# Reading a minibinder's interface with a tail assembly chaperone

The starting design was a helical minibinder of 92 residues, modelled with its third and fourth helices against a tail assembly chaperone from Enterobacterales.

Target sequence: MATKFTLNPKPTFKLSVSIPRPGEDDGVVTLIVRHKTRKQLKDMEDNLKRAAELVDGSADQVDAPLNYLAEIIESWNIDSEYNRDNLALLLENYPRAFDSIVSAYTKELYAVREKNS

Starting binder: PTEEEKKALEEFLEFSEKIISEILGEEAFEVFKSAIRSSPIDVESVLKVLNSFLSAAHEKDLGKMGAERSEEFRFKMWLAFAKFLEKLEEAE

This is the structural model for those sequences.
Amino acid sequence: MATKFTLNPKPTFKLSVSIPRPGEDDGVVTLIVRHKTRKQLKDMEDNLKRAAELVDGSADQVDAPLNYLAEIIESWNIDSEYNRDNLALLLENYPRAFDSIVSAYTKELYAVREKNS
Amino acid sequence: PTEEEKKALEEFLEFSEKIISEILGEEAFEVFKSAIRSSPIDVESVLKVLNSFLSAAHEKDLGKMGAERSEEFRFKMWLAFAKFLEKLEEAE
């Protein structure tokens, strides 16, 4: 589907992610993800880095991956409600899902724009 | 590659060394370092190396450790990669 080019990108976009599953073929899910600007990504990363530095021996470090994805993901096409508990369950049940989601998001934001270099 | 790009890659390796050596050991870091240094310095190339490394690490070590420790390792590696992206864009 072609969309009109504008200076102000849409606040969200679709992201297809192939998630490895133990003993099965990869599962393809569609996420609606938030378009983070360079400044927004930097601020988000700085906040998470600060939290990681502060959490020597703290349980807050355990929640950081979930918080990171929650900043990116607005909704999904999985047959369960998108919410924090189900996002946590996704990461628990599919150990490689975090890598797959972040890799796909990064690739969409950066790598596509560098093809013509 | 520019000197700024080389510096960004070396900083990425420094952060990665602390993370990988602590959890997976020095030999694992040497494998990662060799792969990174053989890679072109750009987002897609370094991303491919990181994905390949994490996939191999999952098969060997990460899948055997507890979920919390595995998630912590993955998050730290991706945060280090995010810092590399920031530095690389500043160099351009």

Helix 4 set F75 among the target's L48, A64, P65, Y68 and F98, while the binder's R74 and W78 both engaged target D99. Helix 3 ran alongside, touching the target from R96 to A111. All structures and binding effects here were computed from predictions of the interface, not measured. Each step made one or two swaps in the parent sequence, the best binder up to that point.

## Around target Y110

S21T+V43F was predicted to bind much worse. S21, on binder helix 1, had no regular target contact, whereas V43, on helix 3, had rested on target Y110. The variant could not be placed reliably on the target, and neither swap could be singled out as the cause.

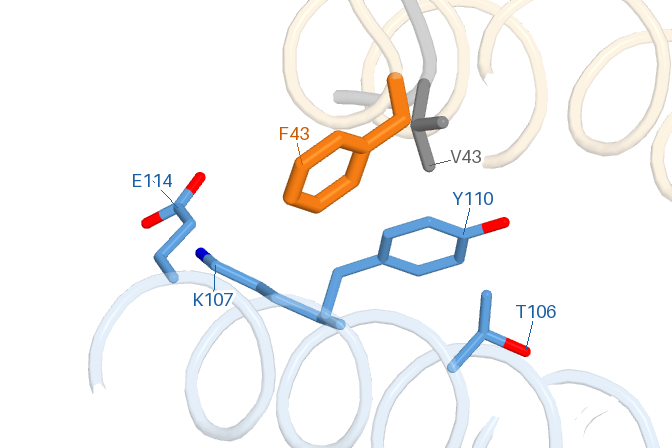
V43F beside target T106, K107, Y110 and E114, with the old side chain in gray, the new one in orange and target residues in blue. Dashes in these pictures mark polar contacts in a single prediction; the text counts only contacts that most of the models share.

D42S also lowered predicted affinity sharply. This binder loop residue had no lasting contact with the target, yet its replacement left the binding mode uncertain. An aspartate just before a helix can stabilize its first turn, so the cause may have lain within the binder.

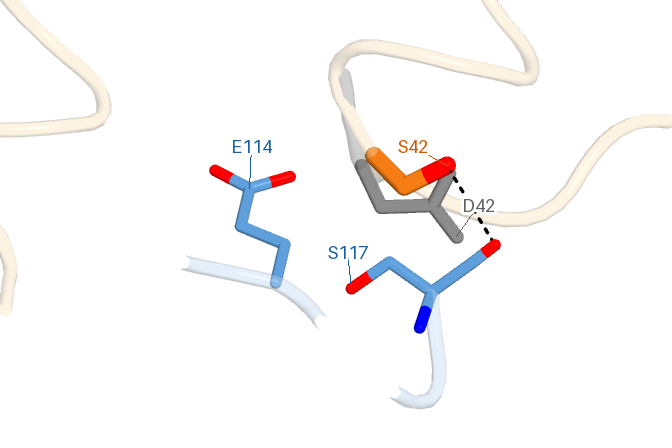
D42S with target E114 and S117.

With L85I+E86W, predicted binding was reduced. On helix 4, L85 had leaned on target Y110, and E86 had formed a salt bridge with target K42 despite acidic neighbors. Either interaction may have suffered, but the new complex was too uncertain to tell.

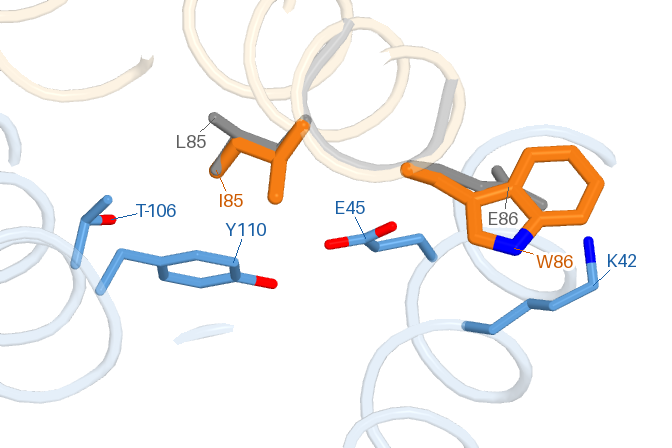
L85I+E86W laid onto the parent's pose, with target K42, E45, T106 and Y110.

V43N was predicted to bind far worse, and no dependable pose emerged. Asparagine is polar and probably a poor substitute for valine against the ring of target Y110. The starting design remained the parent sequence.

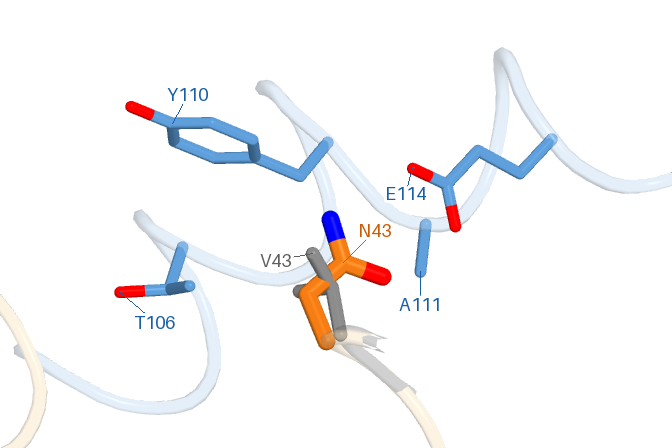
V43N laid onto the parent's pose, with target T106, Y110, A111 and E114.

## The target's proline patch and its rim

E71V made predicted affinity much higher. On helix 4, the glutamate had only grazed target P65 and L91, but valine nestled against both and against target P95. A small hydrophobic side chain plausibly suited this nonpolar patch better than a charge. Elsewhere, binder L54, A67 and R74 gained contacts with target D99, E92 and P95, respectively. This variant became the parent sequence.

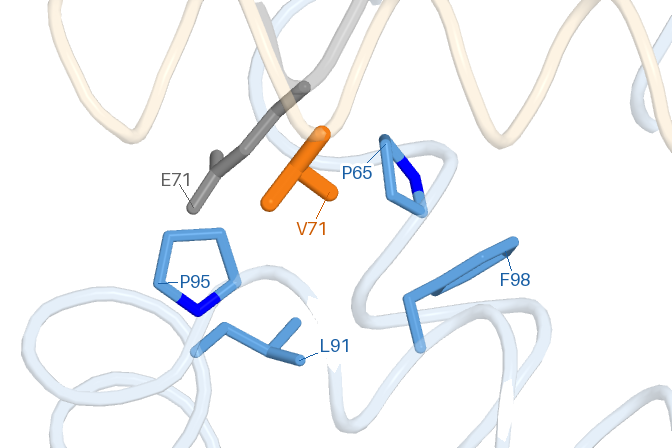
E71V among target P65, L91, P95 and F98.

E68K left predicted binding essentially unchanged and was not kept. One turn earlier on helix 4, glutamate and lysine both lay against target V62, suggesting that the sign of the charge mattered little.

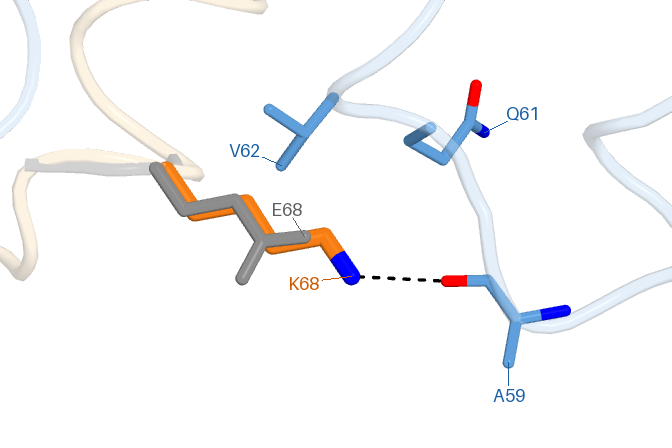
E68K with target A59, Q61 and V62.

## Binder helices 3 and 2

Predicted binding was far weaker after L54N. The helix 3 leucine had pressed against target D99, and the variant had no clear position on the target. Although its partner was charged, leucine may have supplied nonpolar bulk that asparagine could not replace.

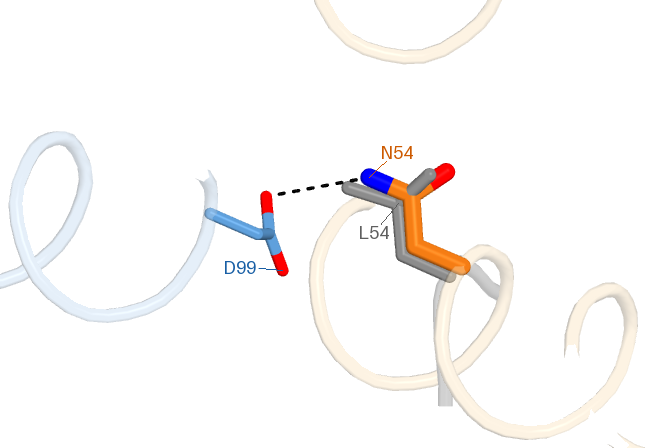
L54N beside target D99.

L47Y+H58Y was expected to reduce affinity greatly. Along helix 3, L47 had touched target K107, and H58 target R96. The larger tyrosines may have crowded the interface, though there was no trustworthy pose to confirm it.

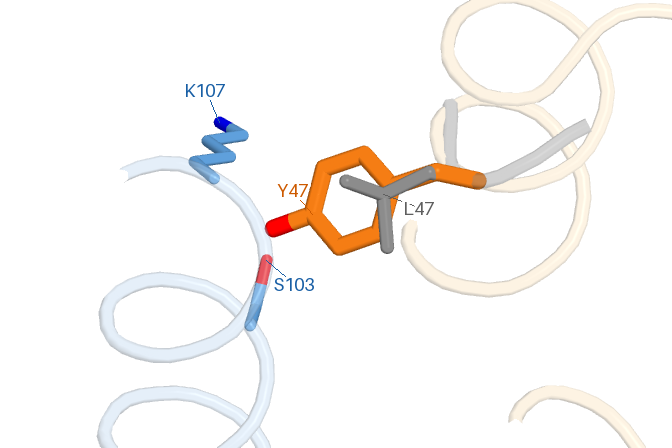
L47Y laid onto the parent's pose, with target S103 and K107.

S38K made no appreciable difference to predicted affinity and was set aside. Neither side chain at this helix 2 position made consistent contact with the target.

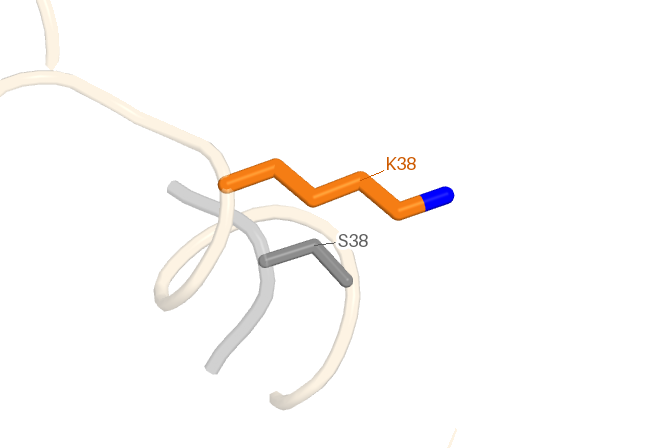
S38K, with no target residue near enough to draw.

## Near target Q61 and V62

E68V was predicted to bind much worse. Valine only brushed target V62, where glutamate had packed. Binder L54 and R74 lost their packing on target D99 and P95, respectively, and binder W78 traded target F98 for Y68 and T106. Since lysine had been tolerated, position 68 seemed to favor a long, flexible side chain with a polar tip.

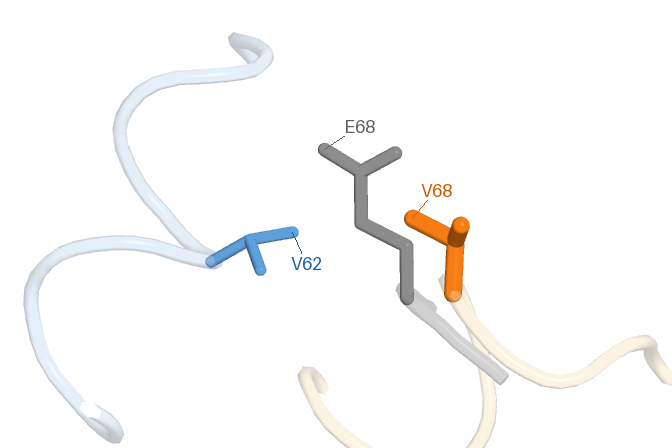
E68V beside target V62.

F15E+E72N improved predicted binding. On helix 1, F15 had lacked a steady target partner, while E15 formed a salt bridge with target K49, albeit near target E53. On helix 4, E72 had by now only skimmed target Q61, V62 and P65, while N72 hydrogen-bonded to that glutamine. Binder F75 also reached target A52, and binder E22 approached the like-charged target D56. Either new polar pairing could have accounted for the gain, and both swaps entered the parent sequence.

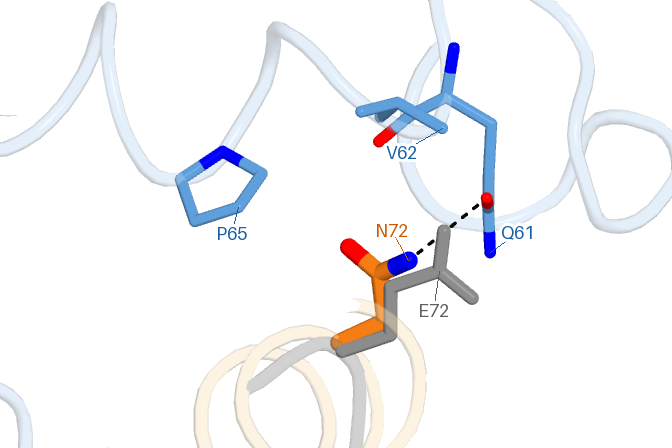
E72N with target Q61, V62 and P65.

## The target helix from S103 to E114

Predicted affinity was lower with E44Q+L47F. On helix 3, Q44 removed a like-charge pairing with target E114, and F47 settled on target S103 and T106, where leucine had lightly touched target S103 and K107. These apparent local gains may have been outweighed farther away: binder N72 lost its hydrogen bond to target Q61, and binder W78 its packing on target D99.

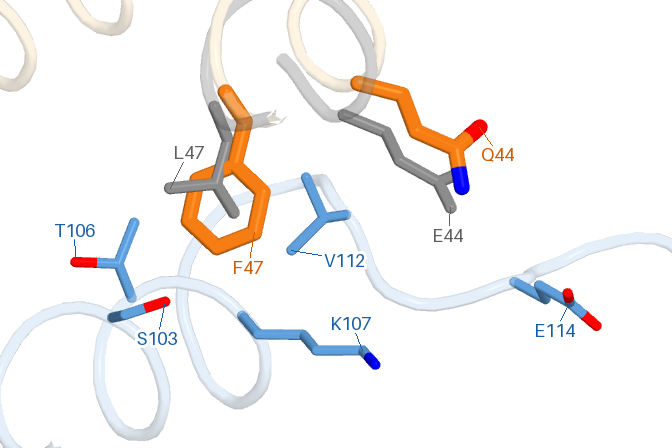
E44Q+L47F with target S103, T106, K107, V112 and E114.

E44R was predicted to bind about as well as the parent sequence, which stayed in place. Arginine also removed the like-charge pairing with target E114 but found no stable partner, so that repulsion was probably minor.

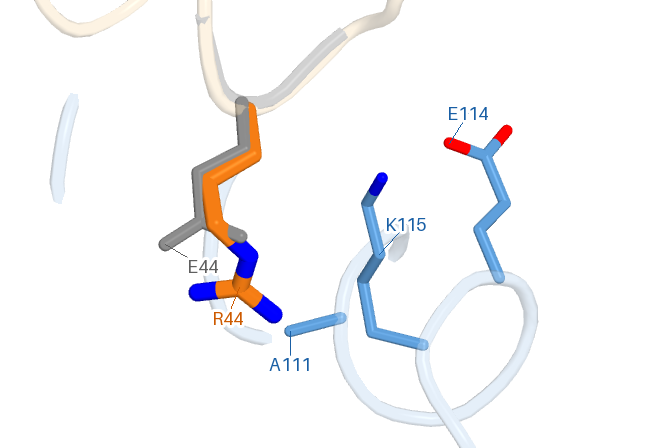
E44R with target A111, E114 and K115.

## Across the face of binder helices 3 and 4

L54V+E68F reduced predicted binding markedly. The shorter V54 no longer reached target D99, and binder W78 also stopped packing there. F68 preserved the contact with target V62. Both positions had already proved sensitive, so either swap could have been responsible.

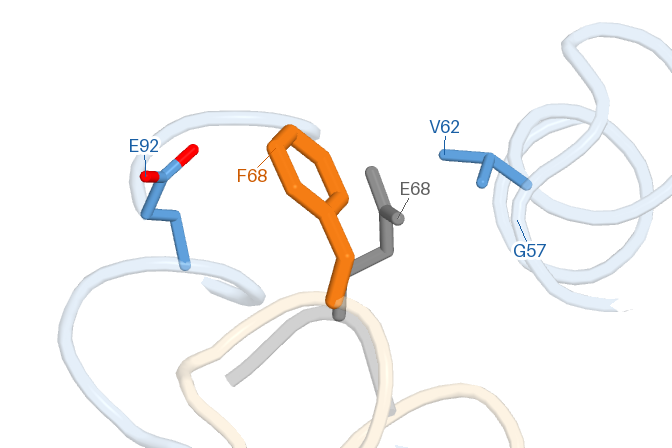
E68F with target G57, V62 and E92.

With V43F+A82F, predicted affinity stayed about level, and the pair was not carried forward. Binder V43 and A82 had made only glancing contact with target Y110 and E45, respectively. F43 spread over target T106, K107 and Y110, and F82 over target E45, Y68, V102 and T106. The contacts did not explain why this extra packing brought no benefit. V43F was evidently tolerable here, unlike its earlier pairing with S21T in a different parent sequence.

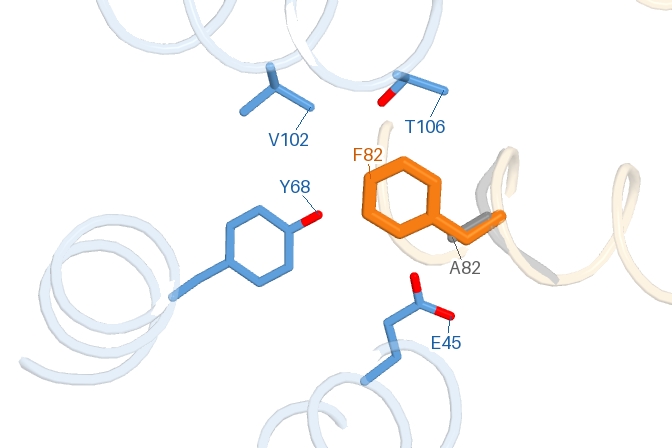
A82F among target E45, Y68, V102 and T106.

R74A+F75I made predicted binding much weaker. At the center of helix 4, A74 still touched target D99 but gave up the salt bridge and the contacts with target P95 and R96. I75 kept target L48, P65 and F98 but lost target A52, A64 and Y68. The bridge from binder E15 to target K49 disappeared too. The lost charge and the lost ring were both plausible causes.

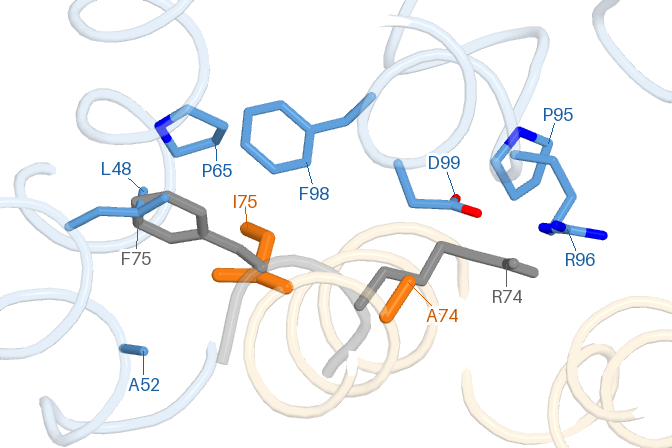
R74A+F75I with target L48, A52, P65, P95, R96, F98 and D99.

L47N+H58E was predicted to bind worse. N47 turned leucine's faint contact with target S103 into hydrogen bonds to its side chain and backbone, and E58 lay against target R96 as histidine had. However, binder E59 lost its salt bridge to that arginine, binder N72 its bond to target Q61, and binder R74 its contact with target P95. Those losses may have outweighed the new bonds.

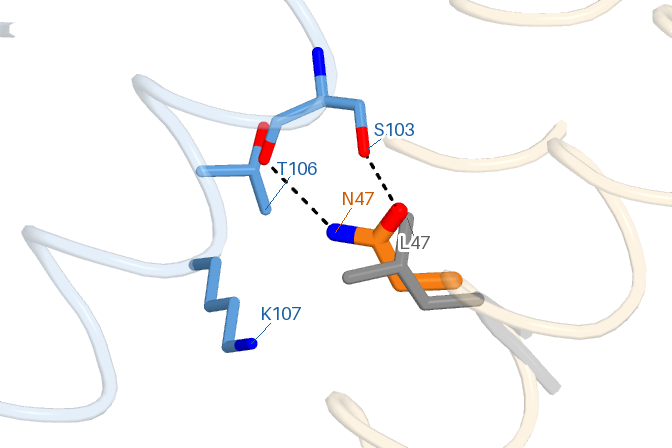
L47N with target S103, T106 and K107.

## The whole interface

The best design carried F15E+E71V+E72N and was predicted to bind far better than the start.

Final binder: PTEEEKKALEEFLEESEKIISEILGEEAFEVFKSAIRSSPIDVESVLKVLNSFLSAAHEKDLGKMGAERSVNFRFKMWLAFAKFLEKLEEAE

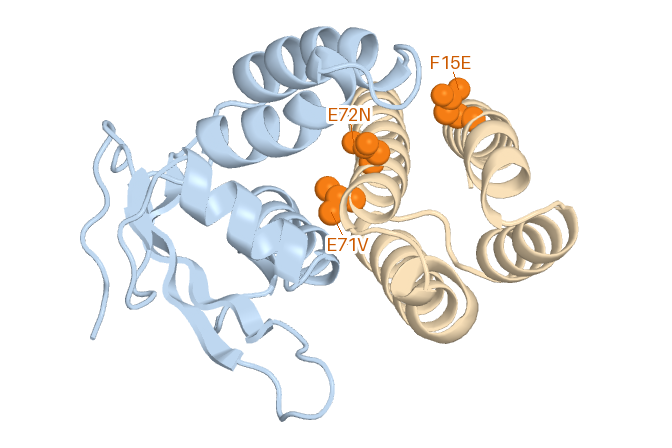
The final complex, with the target in pale blue, the binder in pale orange and the side chains from F15E+E71V+E72N as orange spheres.

The predictions favored a binder anchored by helix 4: a small hydrophobic residue at 71 for the target's proline patch, an aromatic ring at 75 for the neighboring nonpolar surface, and R74 and W78 engaging target D99. Around that core, they favored binder E15 and N72, tested only together, facing target K49 and Q61. Leucine at binder position 54, aspartate at 42 and a long side chain of either charge at 68 were worth retaining.

They disfavored asparagine at binder positions 43 and 54, valine at 68, and shrinking 74 and 75 together. Swaps that added aromatic bulk never raised predicted affinity, and new contacts at binder position 47 did not pay off when established ones elsewhere were lost.